# Substitutions in a minibinder against adenylate kinase

The target was adenylate kinase from a Verrucomicrobiota bacterium, an enzyme that transfers phosphate between adenine nucleotides. The site was a mostly helical surface with a hydrophobic center and a charged rim.

Target sequence, possibly one domain of the protein: MKRRIILLGPPGSGKGTIAARLQQEFGLDHVSSGHLLRREVENGSAIGQRAKLFLEKGELVPDRTVLKLMGEWMKSVPLEHGFMLDGFPRTLSQARALDEWLAARNAPIEAVILYDCDLAIVLDRITGRWSCPKCGRVYHIYSVPPKVAGICDDCPVKLTQRADDSEPVVRKRFEIYTRQTRPMAKHYRQQGKLTVVEAALPPEERFAKTVAALN

Starting binder, 93 residues: NEDEEKLEKYTRIIHAFLLESDEETIGELLPKKDAKNYKKYEKLFEKLDKLADKDKGDLKTAEKFVKTAKKMRKLAKKDGKKKLAAFADRLLQ

All structures here were computed, so every effect on binding is a prediction rather than a measurement.

Binder helix 1 supplied most of the starting interface. Its H15, L18 and L19 gathered around target L67, with L19 also reaching target A97 and W101. Around them, binder E8, R12, E20 and D22 formed salt bridges with target R96, E100, R105 and K75, respectively. From helix 3, binder D49 and D53 paired with target K68 and R64. Each trial modified the incumbent, meaning the best design so far, and was compared with it.

## Trial 1: R to K at position 90

Changing R to K at position 90 ranked worse. In binder helix 5, arginine had only grazed target E100, and lysine made no lasting target contact. Binder D49 gained a salt bridge to target R64, so the contacts offered no clear explanation.

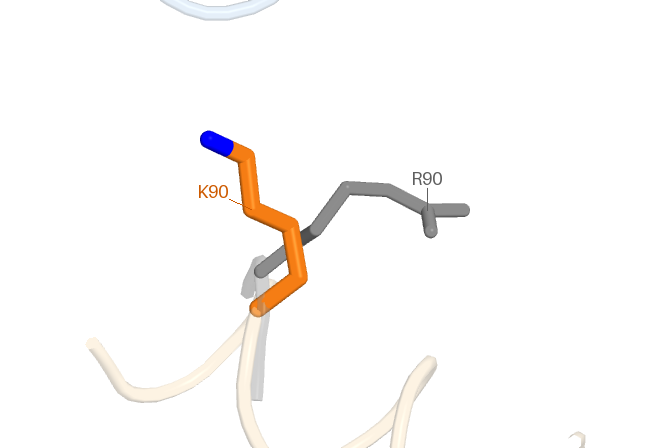
R to K at position 90, with the old side chain gray and the new orange; target residues, blue in close-ups, are too distant to appear here. The close-ups each come from a single predicted structure, whose polar contacts are dashed; only those that persist from model to model count as bonds in the text.

## Trial 2: R to L at position 12

The substitution of R to L at position 12 was predicted to impair binding. Leucine still rested against target R96, A97 and E100 but could not form arginine's salt bridge to E100. That did not establish a need for charge, since leucine's shape may simply have suited the spot poorly.

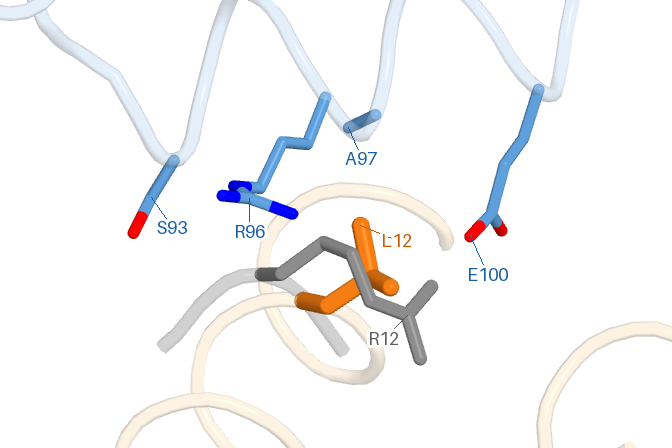
R to L at position 12, beside target S93, R96, A97 and E100.

## Trial 3: L to F at positions 18 and 19, D to E at position 22

Combining L to F at positions 18 and 19 with D to E at position 22 gave a far poorer predicted binder. The leucines had covered target L67 and its neighbors, while binder D22, in a loop, had paired with target K75. The variant could not be placed reliably. Adjacent aromatic rings may have crowded the interface, but no substitution could be blamed individually.

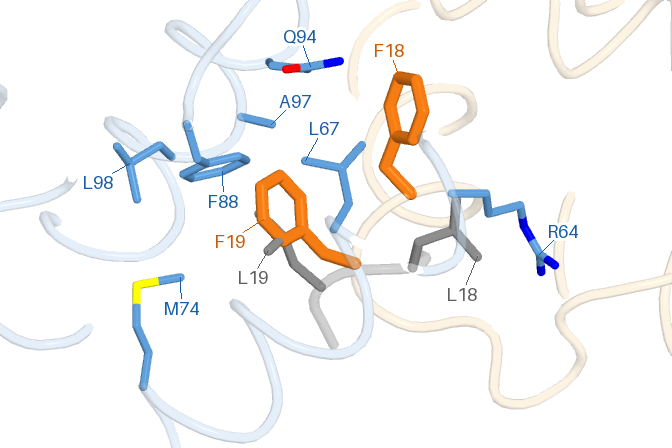
L to F at positions 18 and 19, with target residues including R64, L67, F88 and A97.

## Trial 4: E to L at position 8, R to Q at position 12, L to Y at position 19

Together, E to L at position 8, R to Q at position 12 and L to Y at position 19 ranked far worse. No trustworthy binding arrangement emerged. The substitutions removed the charges that had paired with target R96 and E100 and put a bulky, hydroxyl-bearing ring at a hydrophobic contact; any of these could have contributed.

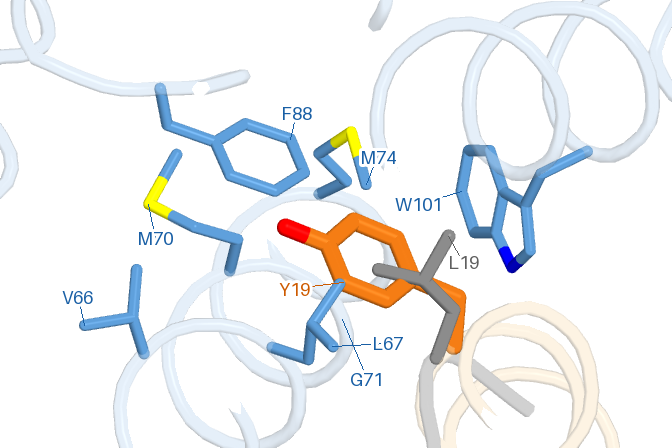
L to Y at position 19, overlaid on the incumbent's pose near target L67, M70, M74, F88 and W101.

## Trial 5: L to R at position 18

The variant with L to R at position 18 was far inferior by the score. Leucine had lain against target R64, L67 and K68, whereas the variant's placement was uncertain. Arginine and lysine have hydrocarbon stems that can accommodate a leucine, but their positive tips would probably repel an incoming arginine.

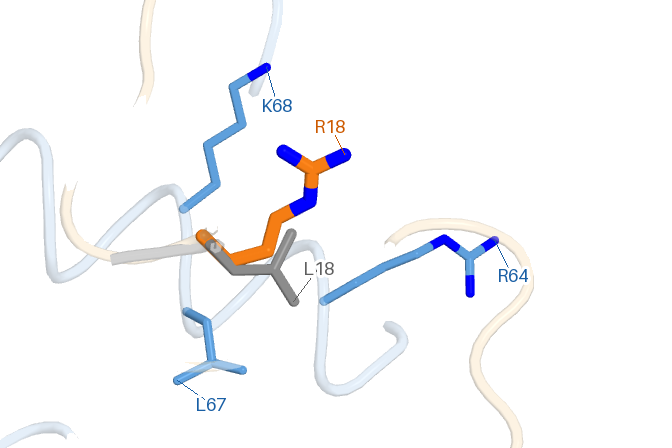
L to R at position 18, facing target R64, L67 and K68.

## Trial 6: H to L at position 15

Changing H to L at position 15 was predicted to impair binding severely. Histidine had contacted target L67, S93 and Q94 and hydrogen-bonded to the Q94 backbone. With leucine, the complex could not be modeled confidently, suggesting that this partly polar spot suited a flat, polar ring better than a purely hydrophobic group.

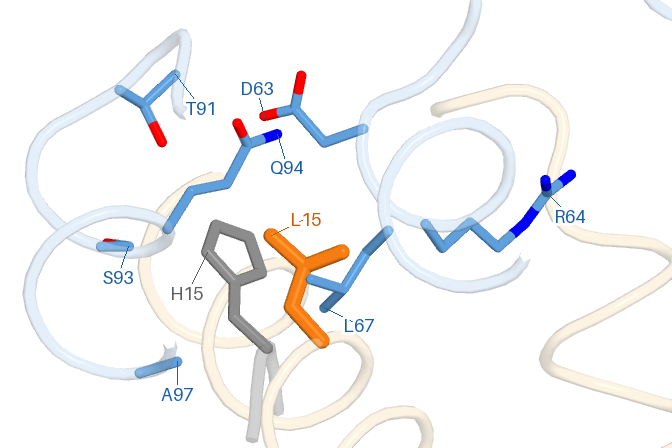
H to L at position 15, with target residues including L67, S93 and Q94.

## Trial 7: R to V at position 12

The substitution of R to V at position 12 ranked better, and this design became the incumbent. Valine kept contact with target R96 and A97, added S93 and gave up E100, so that salt bridge was dispensable. Given leucine's poorer result, valine's compact, beta-branched shape probably mattered more than hydrophobicity alone.

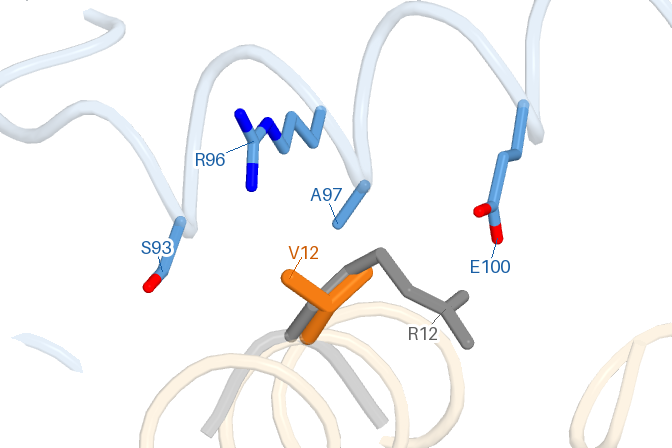
R to V at position 12, beside target S93, R96, A97 and E100.

## Trial 8: A to L at position 16

Changing A to L at position 16 was predicted to improve binding and was carried forward with V12. Alanine, in helix 1, had scarcely reached target A97 and E100, while leucine extended to target W101. Covering more of that aromatic surface plausibly outweighed the loss of the hydrogen bond from binder E20 to the same tryptophan.

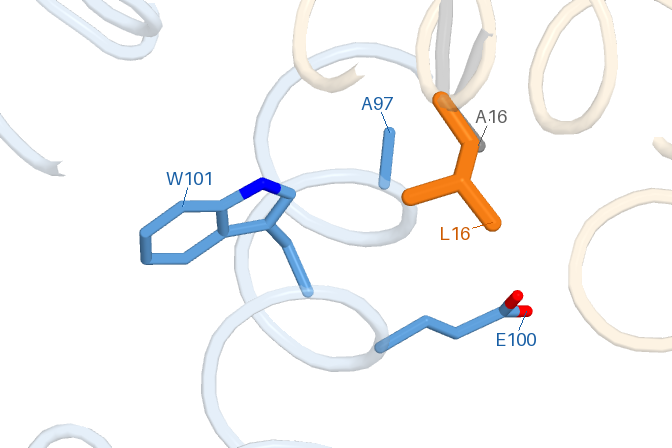
A to L at position 16, near target A97, E100 and W101.

## Trial 9: T to N at position 25

With T to N at position 25, the design was a far poorer predicted binder. Threonine in helix 2 had hydrogen-bonded to target K75; asparagine had no persistent target partner. Target K75 also lost its packing against binder D22 but gained a backbone hydrogen bond with binder L19. These modest shifts did not readily explain so large a drop.

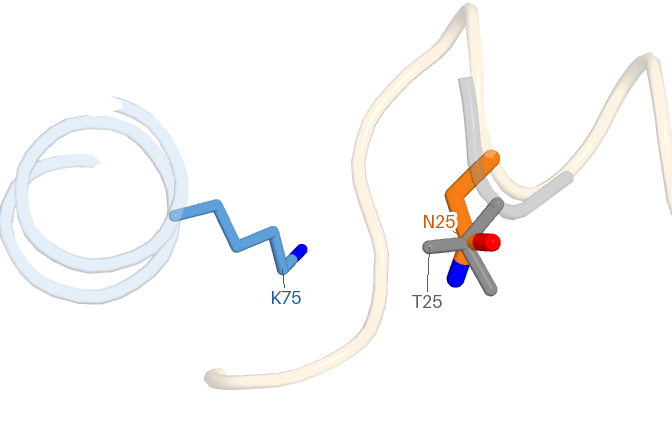
T to N at position 25, with target K75.

## Trial 10: E to S at position 8, V to K at position 12, L to R at position 18

The combination of E to S at position 8, V to K at position 12 and L to R at position 18 ranked far worse. Its docking was unreliable. It removed the acid paired with target R96 and placed positive charges where valine and leucine had met basic target residues. Binder R18 had been damaging alone and may have sufficed here.

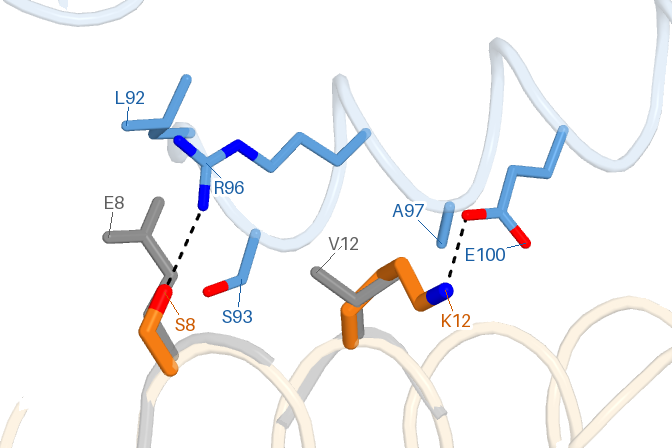
V to K at position 12 and E to S at position 8, near target L92, S93, R96, A97 and E100.

## Trial 11: E to D at position 8, E to I at position 20, A to V at position 52

A design with E to D at position 8, E to I at position 20 and A to V at position 52 was inferior by the score. The shorter binder D8 lost the salt bridge to target R96, and binder I20 still touched target W101 but could not pair with K75 or R105. Binder V52, in helix 3, settled against target R64. Elsewhere, binder L19 traded target W101 for F88, and binder D49 lost its bridge to target K68. The new packing apparently did not repay the lost charge pairs.

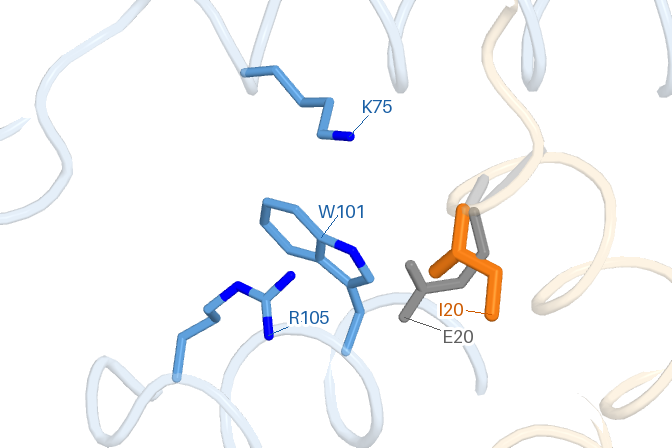
E to I at position 20, with target K75, W101 and R105.

## Trial 12: L to F at position 19

On its own, L to F at position 19 ranked worse. The ring kept target W101 and reached M70, G71, M74, F88 and L98, but left L67 and A97. Target K75 gained a backbone hydrogen bond with binder F19 and lost its bond to binder T25. Despite the wider contact, the extra bulk may have disturbed how the helix sat.

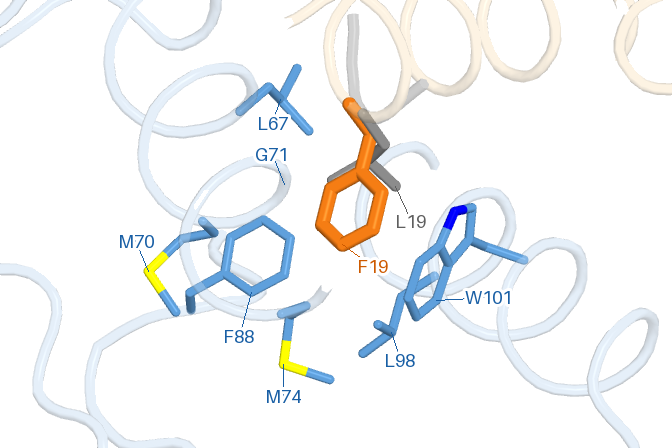
L to F at position 19, among target L67, M70, G71, M74, F88, L98 and W101.

## Trial 13: L to F at position 19, E to Y at position 20, S to P at position 21

Making L to F at position 19, E to Y at position 20 and S to P at position 21 was predicted to impair binding greatly. Binder F19 again reached into the hydrophobic patch, while Y20 retained target W101 but lost the bridges to K75 and R105. Binder P21 pressed against target E72 and K75, where serine had made little contact. Binder L16 gained packing as T11, V12 and D22 lost some. Bulk, lost charge and proline's tendency to distort helices were all possible causes.

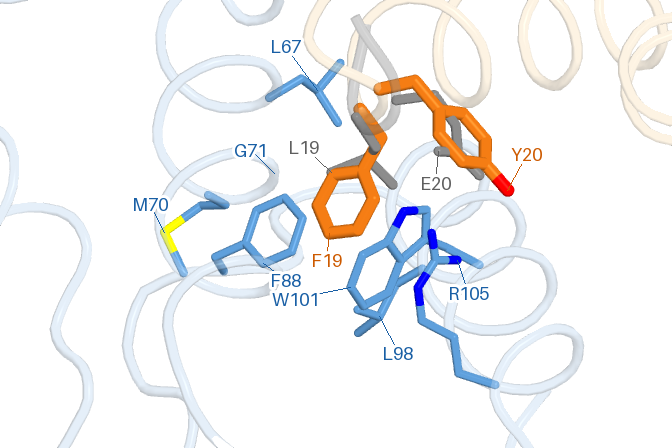
L to F at position 19 and E to Y at position 20, with target residues including L67, F88, W101 and R105.

## Trial 14: E to D at position 20, E to K at position 23, A to S at position 35

Combining E to D at position 20, E to K at position 23 and A to S at position 35 gave a better predicted binder, and all three were kept. Binder D20 preserved the bridges to target K75 and R105 and restored a hydrogen bond to W101. Target K75 now made its backbone hydrogen bond with binder L19 instead of position 20, and lost its bond to binder T25. Binder L16 added target E100, and binder D22 shifted its packing from target K75 to E72.

Binder positions 23 (helix 2) and 35 (a loop) had no stable target contact before or after. The shorter acid was therefore a plausible contributor, but it was never tested alone.

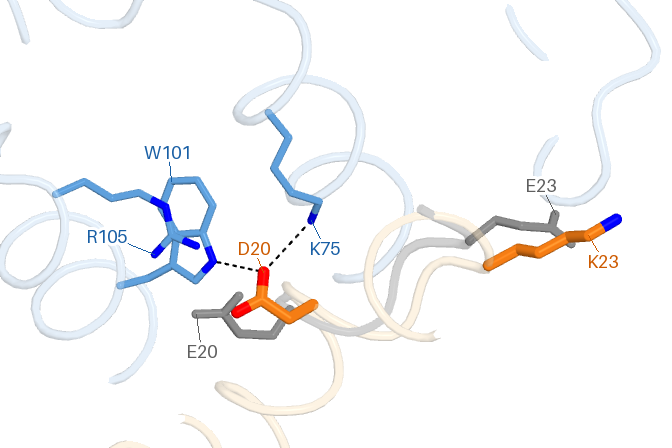
E to D at position 20 and E to K at position 23, with target K75, W101 and R105.

## Trial 15: L to F at position 19

In the updated incumbent, L to F at position 19 was inferior by the score. The ring retained target L67 and W101 and spread toward M74, F88 and their neighbors, but again left A97. Binder D22 regained packing with target K75, while binder T11 and L16 lost target S93 and E100, respectively. This again suggested that the ring fitted at the expense of other contacts.

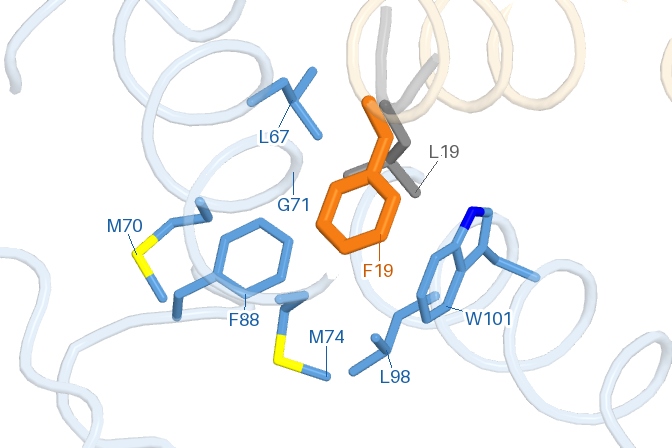
L to F at position 19, with target residues including L67, M74, F88 and W101.

## Trial 16: D to S at position 53

The substitution of D to S at position 53 ranked about the same, so the incumbent stayed. Serine preserved the backbone hydrogen bond with target R64 but lost the packing there and the salt bridges to R64 and K68. A new bridge from binder D55 to target R64 may have compensated.

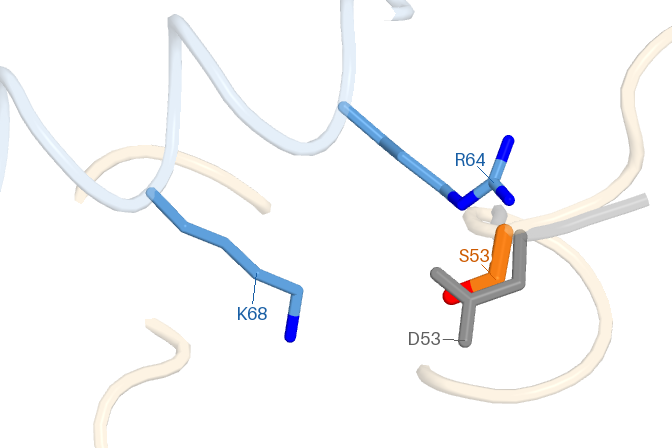
D to S at position 53, beside target R64 and K68.

## The final design

The best design came from trial 14 and ranked far better than the start, with a confidently modeled interface. It carried R to V at position 12, A to L at position 16, E to D at position 20, E to K at position 23 and A to S at position 35.

Final sequence: NEDEEKLEKYTVIIHLFLLDSDKETIGELLPKKDSKNYKKYEKLFEKLDKLADKDKGDLKTAEKFVKTAKKMRKLAKKDGKKKLAAFADRLLQ

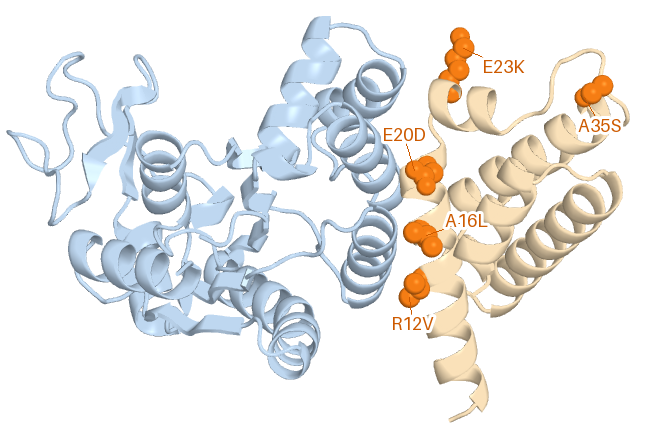
The final complex, with the target pale blue, the binder pale orange and side chains that differ from the start as orange spheres.

## What this target wants from a binder

The predictions favored an interface carried by binder helix 1, with moderately sized hydrophobic side chains: valine at position 12 against target S93, R96 and A97, leucine at 16 against target W101, and leucines at 18 and 19 around target L67. At binder position 15, they strongly preferred histidine to leucine.

At the rim, the favored design set acids against the target's basic residues, notably binder D20 between target K75 and R105, supported by binder E8, D22 and D49. The acid at binder position 53 appeared replaceable.

The predictions argued against leucine at binder position 12, arginine at 18, aromatic rings at 19 and, for less clear reasons, asparagine at 25 and lysine at 90. Overall, they favored side chains sized to their spot over those that simply touched more of the target.